Minibinder design against an ASCH domain-containing protein

The target was a bacterial ASCH domain-containing protein.

Target sequence: MKKIVVRFRAINKDTFRAIHDGVKTVETRAATSKYKSILAGDILVFVCGADRFERMIECVQYFADIPAMLAVISIERIMPGLKTLAEAEKVYHSFPGYKEKIKQFGIVAFELASI

Starting minibinder: MSKKKREAYISIFLYILKEKYGYTVEDLLNPSPEFKKNYDRLLSDALERAWALEDEAKKKGIKRPPFDDEEFEEALNSYPPLQKLLKELKQ

The predicted pose of the binder on its target:
């Protein structure tokens, strides 16, 4: 059982709170080496400023790209309040280097255990 | 990641190490149990400072590459004075 720390900027505190409140139930990352070693039963430690909490990973899924992931996992579980592939792609591509990282590595989705 | 960005991450880390926590390079080379327990918080504080510096530059119209959590860890994993600490944290 491993603990992996994921840190959020203050500007992304709404996403952090959505995870904390159980509204966002799937966390996603470009499937770089840091995230490829993560298994079901491992723990994500979410940090934003002075706030932190843990969630156990219930399921790990890999996808080649954003369309493949959203064909399987509802966008509301990943990005509450968004409704379309185009909106999701805009958010992912707004992160520095993420379009290229996703193209190179794909996406890993971590389904989080319920509160 | 560019050499300049790697150096910026390391510089920010060393700033927080010294100015907020009062540690020295000796503490990296011979890490105490207390230092190991503080490392995660220290890293989080350093990343918060990196983001604050990024925001400050943006307000002044200065273009700088954005900082991110995974890159920060990558930069520190490559920093030789941290190698002993990082080995001990993996146990």
């Amino acid at each position: 059982m491993k603990k992996i720390v994921v840190r959020f900027r203050a500007i992304n505190k709404d996403t952090f709170r959505a995870i904390h409140d159980g509204v966002k139930t799937v966390e996603t990352r470009a499937a770089t080496s840091k995230y490829k070693s993560i298994l079901a039963g491992d723990i994500l430690v979410f940090v934003c400023g002075a706030d932190r909490f843990e969630r156990m990973i219930e399921c790990v899924q890999y996808f080649a790209d954003i369309p493949a992931m959203l064909a399987v996992i509802s966008i509301e579980r990943i990005m509450p309040g968004l409704k379309t592939l185009a909106e999701a792609e805009k958010v992912y591509h707004s992160f520095p280097g993420y379009k290229e990282k996703i193209k190179q590595f794909g996406i890993v989705a971590f389904e989080l255990a319920s509160i | 990641m560019s050499k300049k960005k790697r150096e910026a991450y390391i510089s920010i880390f060393l700033y927080i190490l010294k100015e907020k926590y009062g540690y020295t390079v000796e503490d990296l080379l011979n890490p105490s149990p207390e230092f190991k327990k503080n490392y995660d918080r220290l890293l989080s504080d350093a990343l918060e400072r990196a983001w604050a510096l990024e925001d400050e530059a943006k307000k002044k119209g200065i273009k700088r590459p954005p900082f991110d959590d995974e890159e920060f860890e990558e930069a520190l994993n490559s920093y030789p004075p941290l190698q002993k600490l990082l080995k001990e944290l993996k146990q």

All structures and binding effects described here were inferred by computation, and none was measured.

Round 1 made the replacements L43→R and D55→R in the binder. L43 had rested against target R7, and D55 had formed a salt bridge with target R9. Judged against the starting design, the variant's predicted hold on the target was looser. Binder R43 still touched R7 but brought a like charge close to it, and R55 found no lasting partner. Adding positive charge to a face that met arginines was the likely problem.

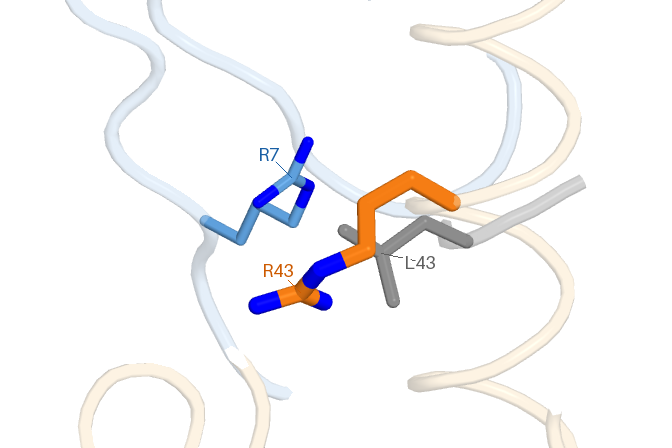
L43→R beside target R7, with the old side chain gray, the new one orange and the target's residues blue. Only one of the repeated predictions is pictured each time, with dashes for its possible hydrogen bonds; the text goes by what most predictions agree on, which may be fewer bonds.

Round 2 tried S44→N and P66→F. Binder S44 had hydrogen-bonded to target R7, and loop residue P66 had lain against target P96. The predicted affinity declined. N44 kept its bond and added one to the target's G49 backbone, and F66 still met P96, but binder D69 lost its hold on R7. The larger side chains may have disturbed the fit nearby.

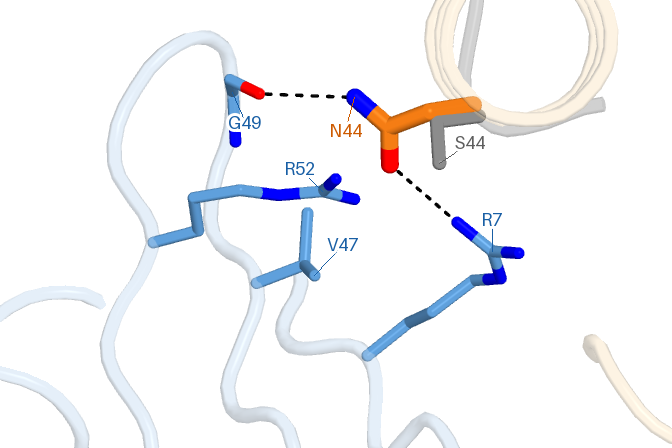
S44→N with target R7, V47, G49 and R52.

Round 3 combined E48→M with D68→E. Binder E48 had hydrogen-bonded to the target's G49 backbone, while D68 had only grazed target K101. The variant was expected to bind far more loosely than the incumbent, and the model could not place it reliably. Methionine cannot reproduce the hydrogen bonding of a carboxylate, a plausible cause, though D68→E may have contributed.

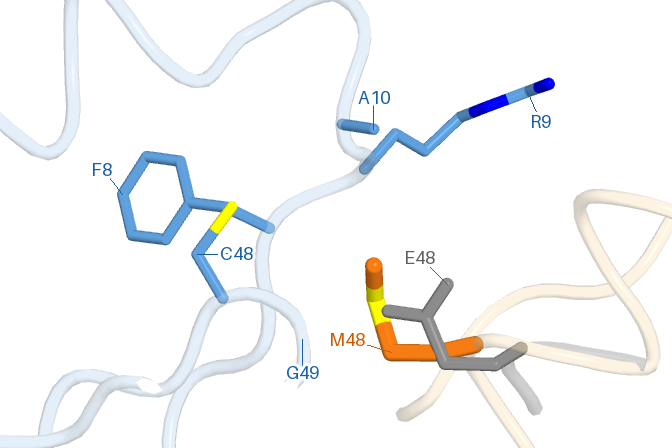
E48→M laid onto the earlier pose, with target F8, R9, A10, C48 and G49.

Round 4 introduced P66→D and D69→E. Binder P66 had touched target P96, and D69 had held target R7 through packing, a salt bridge and a backbone hydrogen bond. Modelled binding deteriorated. Both new residues preserved those contacts, but binder E70 stopped packing against target K34. Losing the rigid proline may have loosened the loop leading into helix 4.

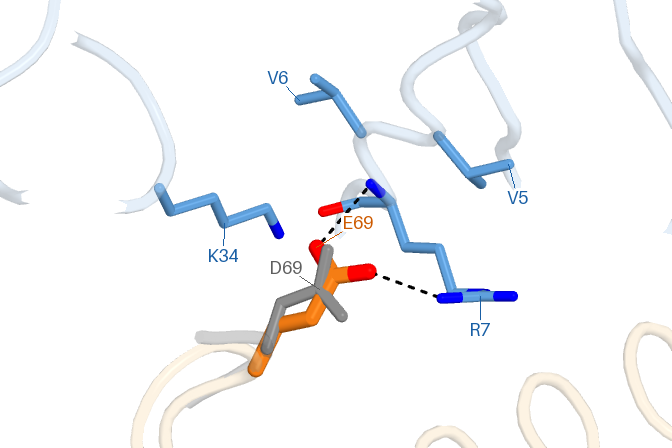
D69→E with target V5, V6, R7 and K34.

Round 5 paired S44→D with L76→F. Binder S44 had hydrogen-bonded to target R7, and L76 had no consistent target contact. The predicted hold was looser than the incumbent's. D44 formed salt bridges with target R7 and R52, but binder D40 and L43 both lost R7, and F76 stayed off the interface. The new acid may have competed with D40 for the same arginine.

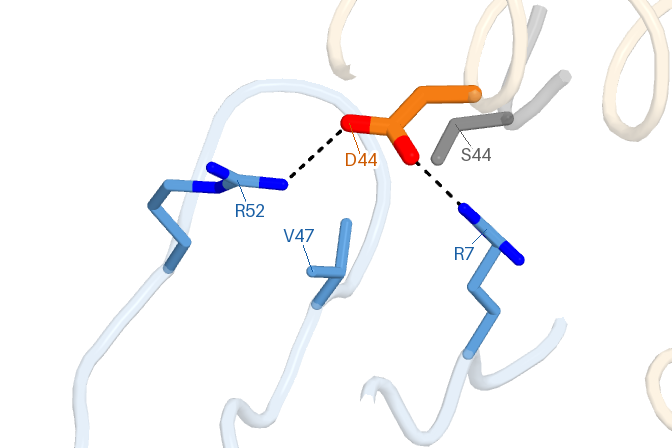
S44→D with target R7, V47 and R52.

Round 6 tested R49→Y and R64→K, at binder positions with no regular contact with the target. The computed affinity fell. Neither new residue engaged the target. Binder E48 gained a bond to the target's A10 backbone, while binder W51, E54 and P66 lost target R7, R9 and P96, respectively. The effect seemed indirect, and the contacts did not reveal its cause.

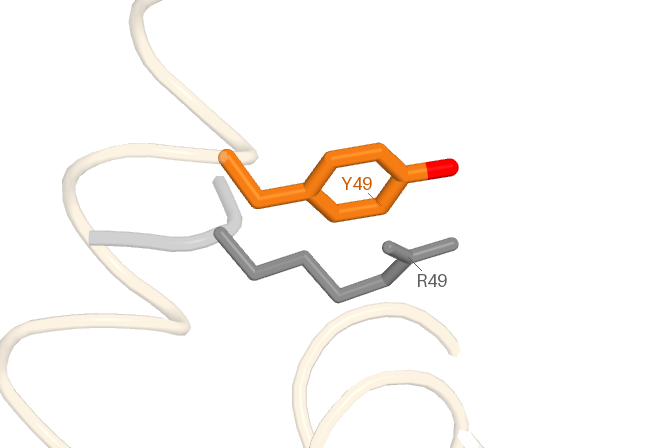
R49→Y, with no target residue near enough to be drawn.

Round 7 made D40→E and L47→Y in helix 3. Binder D40 had formed salt bridges with target R7 and R52, and L47 had leaned on R7. The variant was predicted to bind more tightly and became the incumbent. E40 packed and paired with R52, and Y47 lay against R7, as suits an aromatic ring beside arginine. The pose shifted: binder S44 and E48 bonded to the target backbone at G49 and A10, respectively, while binder E54 lost its bridge to target R9 and D69 lost its packing and hydrogen bond with R7. The new seating probably helped, though neither replacement could be credited alone.

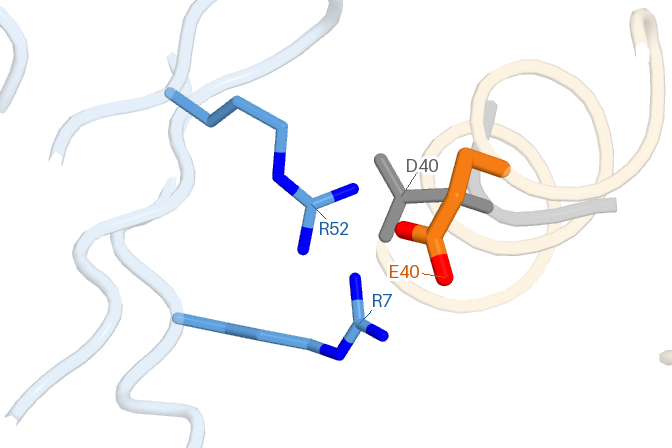
D40→E with target R7 and R52, the old binder laid onto the new pose.

Round 8 tried E40→Y and D55→Q. These binder acids had formed salt bridges with target R52 and R9, respectively. Predicted binding deteriorated sharply. Y40 touched R52 without a charge to offer, and Q55 made no stable contact. Binder D69 picked up R9, but binder E48, W51 and E70 lost target A10, F8 and K101, respectively. Neutralizing acids that faced arginines was the likely cost.

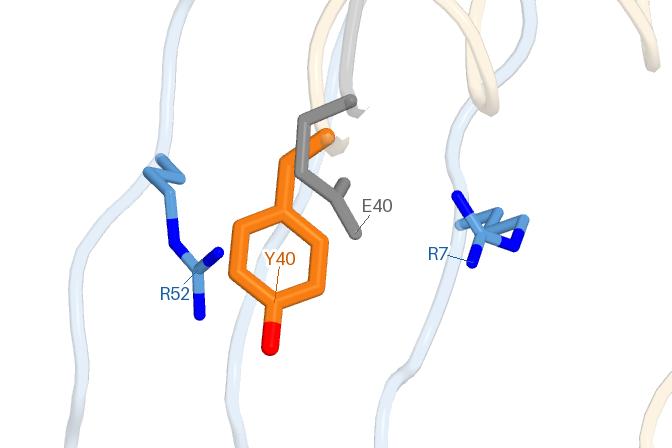
E40→Y with target R7 and R52.

Round 9 combined R41→K with L76→I. Binder R41 had just brushed target A50, and L76 had no persistent target contact. The modelled hold was firmer than the incumbent's, and both replacements were kept. K41 packed against A50, and binder P66 gained contact with target G97, while I76 remained off the interface. The slimmer lysine may have settled more easily against the target's loop, although an indirect effect of I76 was also possible.

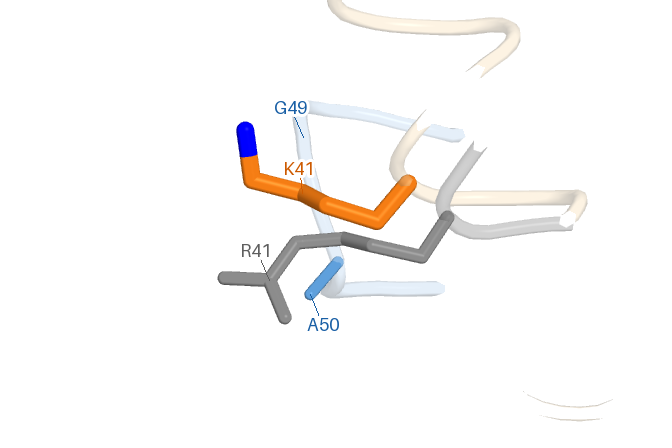
R41→K with target G49 and A50.

Round 10 introduced E40→D and E48→R. In the incumbent, binder E40 formed a salt bridge with target R7, and E48 lay against target R9 and A10, bonding to the A10 backbone. The predicted affinity dropped steeply. D40 paired with target R52 instead, and R48 scarcely reached target G49. Binder E54 gained R9 but left target P96, D55 lost R9, and S44 lost its bond to G49. Reversing the charge beside R9 probably unsettled this stretch.

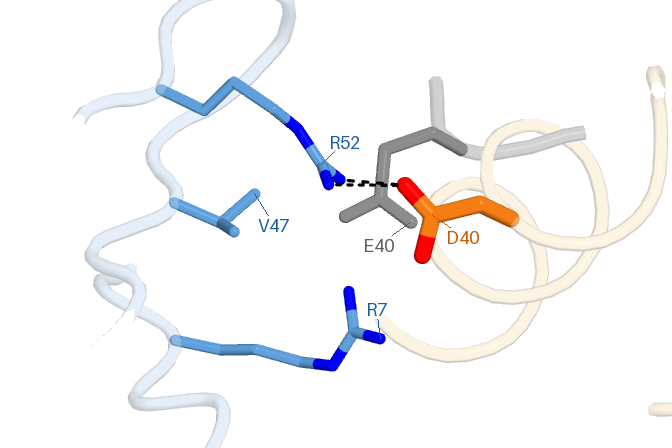
E40→D with target R7, V47 and R52.

Round 11 paired K36→L with E48→D. Binder K36 had no steady partner, whereas E48 held target R9 and A10. The variant was expected to bind more loosely than the incumbent. Neither L36 nor D48 kept in contact with the target, and binder P66 lost target G97. Aspartate retained the charge but was apparently too short, suggesting that position 48 needed glutamate's reach as well.

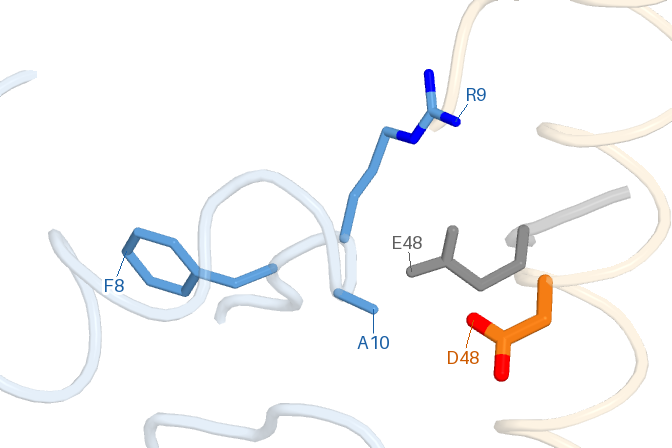
E48→D with target F8, R9 and A10.

Round 12 tested E48→R and D55→F. Binder E48 had contacted target R9 and A10, and D55 had been salt-bridged to R9. Computed binding deteriorated greatly, and no dependable pose emerged. The pair stripped acids from around R9 and added a like charge, which probably made that patch inhospitable.

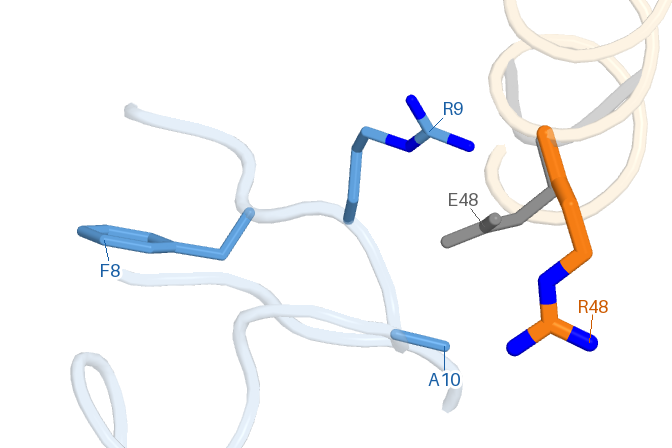
E48→R laid onto the earlier pose, with target F8, R9 and A10.

Round 13 made R64→G and D69→E. Binder R64 had no lasting target contact, and D69 by now only skimmed target R29 and K101. The predicted hold was firmer, and the variant became the incumbent. G64 made no steady contact, and E69 only grazed target R7 and R29, so the contacts did not explain the gain. Removing a positive charge or freeing the loop may have helped. D69→E had also appeared in round 4's losing pair, so it was not evidently favorable in itself.

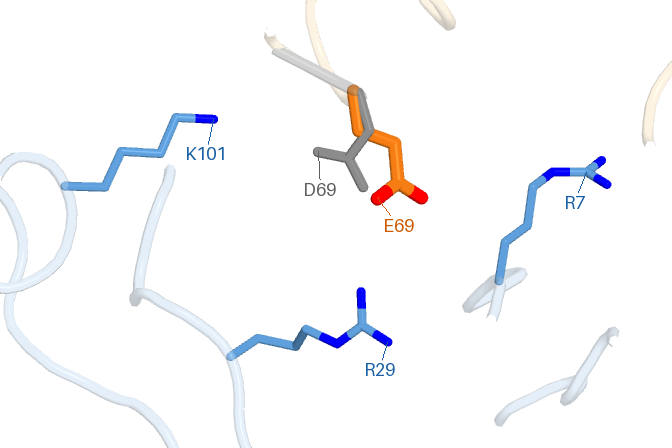
D69→E with target R7, R29 and K101.

Round 14 tried Y47→E and K58→R. Binder Y47 had lain against target R7, and K58 had lightly touched target S94. The modelled affinity declined sharply. E47 kept touching R7 and added a salt bridge, while R58 had no stable contact. Binder S44 lost its bond to target G49, E54 left target P96, and P66 left target G97. A bulky, largely nonpolar side chain at position 47 seemed to seat the helix better than another acid.

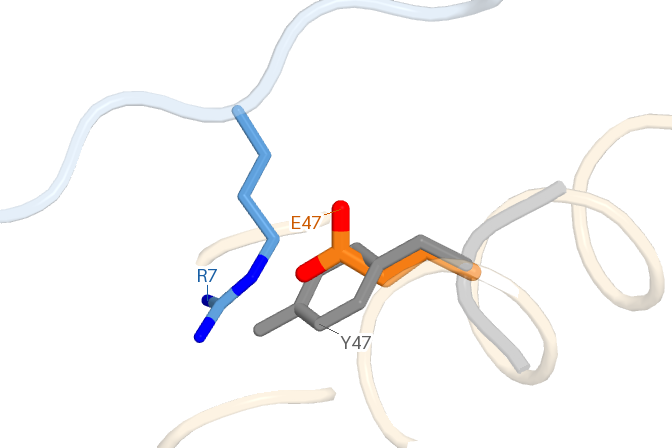
Y47→E beside target R7.

Round 15 combined W51→F with D68→S. Binder W51 had packed against target F8 and R9, and D68 formed a salt bridge with target K101 in the incumbent. The variant was predicted to bind far more loosely and could not be placed with confidence. The smaller ring, the lost charge or both could have been responsible.

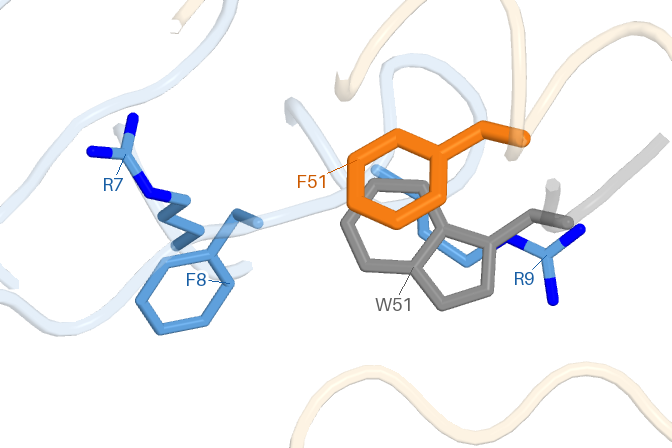
W51→F laid out with target R7, F8 and R9.

Round 16 introduced S44→Q and P66→L. Binder S44 had hydrogen-bonded to target R7 and the G49 backbone, and P66 had rested on target P96 and G97. Predicted binding deteriorated. Q44 bonded to R7 and the target's F8 backbone and packed against target V47 and G49, but L66 lost touch with the target. The extra contacts at position 44 apparently did not make up for losing the proline.

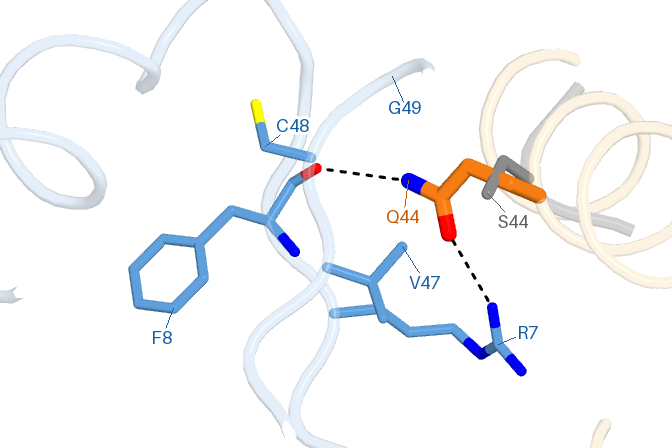
S44→Q with target R7, F8, V47, C48 and G49.

The best design came from round 13 and carried D40→E, R41→K, L47→Y, R64→G, D69→E and L76→I. It was predicted to bind far better than the starting design, with a confidently modelled interface.

Final minibinder: MSKKKREAYISIFLYILKEKYGYTVEDLLNPSPEFKKNYEKLLSDAYERAWALEDEAKKKGIKGPPFDEEEFEEAINSYPPLQKLLKELKQ

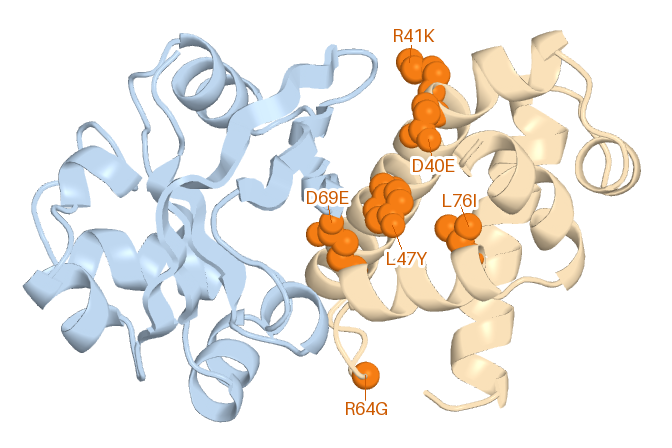
The final complex, with the target pale blue, the binder pale orange and side chains that differ from the start as orange spheres.

Overall, the predictions favored an acidic binder face with well-placed packing residues, set against the target's arginines and lysines. Helix 3 carried most of the interface. Binder E40 paired with target R7 and R52, D55 paired with R9, and E48 had the length to reach R9 and the A10 backbone. Between them, L43 and Y47 covered R7, W51 covered target F8 and R9, and the small S44 bonded to R7 and the target's G49 backbone. At the edges, binder K41 met target A50, E54 met P96, and P66 met P96 and G97. Binder D68 paired with target K101, E70 held target T32 and K34, and E73 paired with K34.

The predictions argued against positive charge at binder positions 43, 48 and 55, losing the acid at 40, 48 or 55, shortening E48, enlarging S44, shrinking W51 and replacing P66. Added salt bridges at 44 or 47 came with losses elsewhere and weaker predicted binding. Because every replacement was tested in a pair, these preferences remained inferences about the individual positions.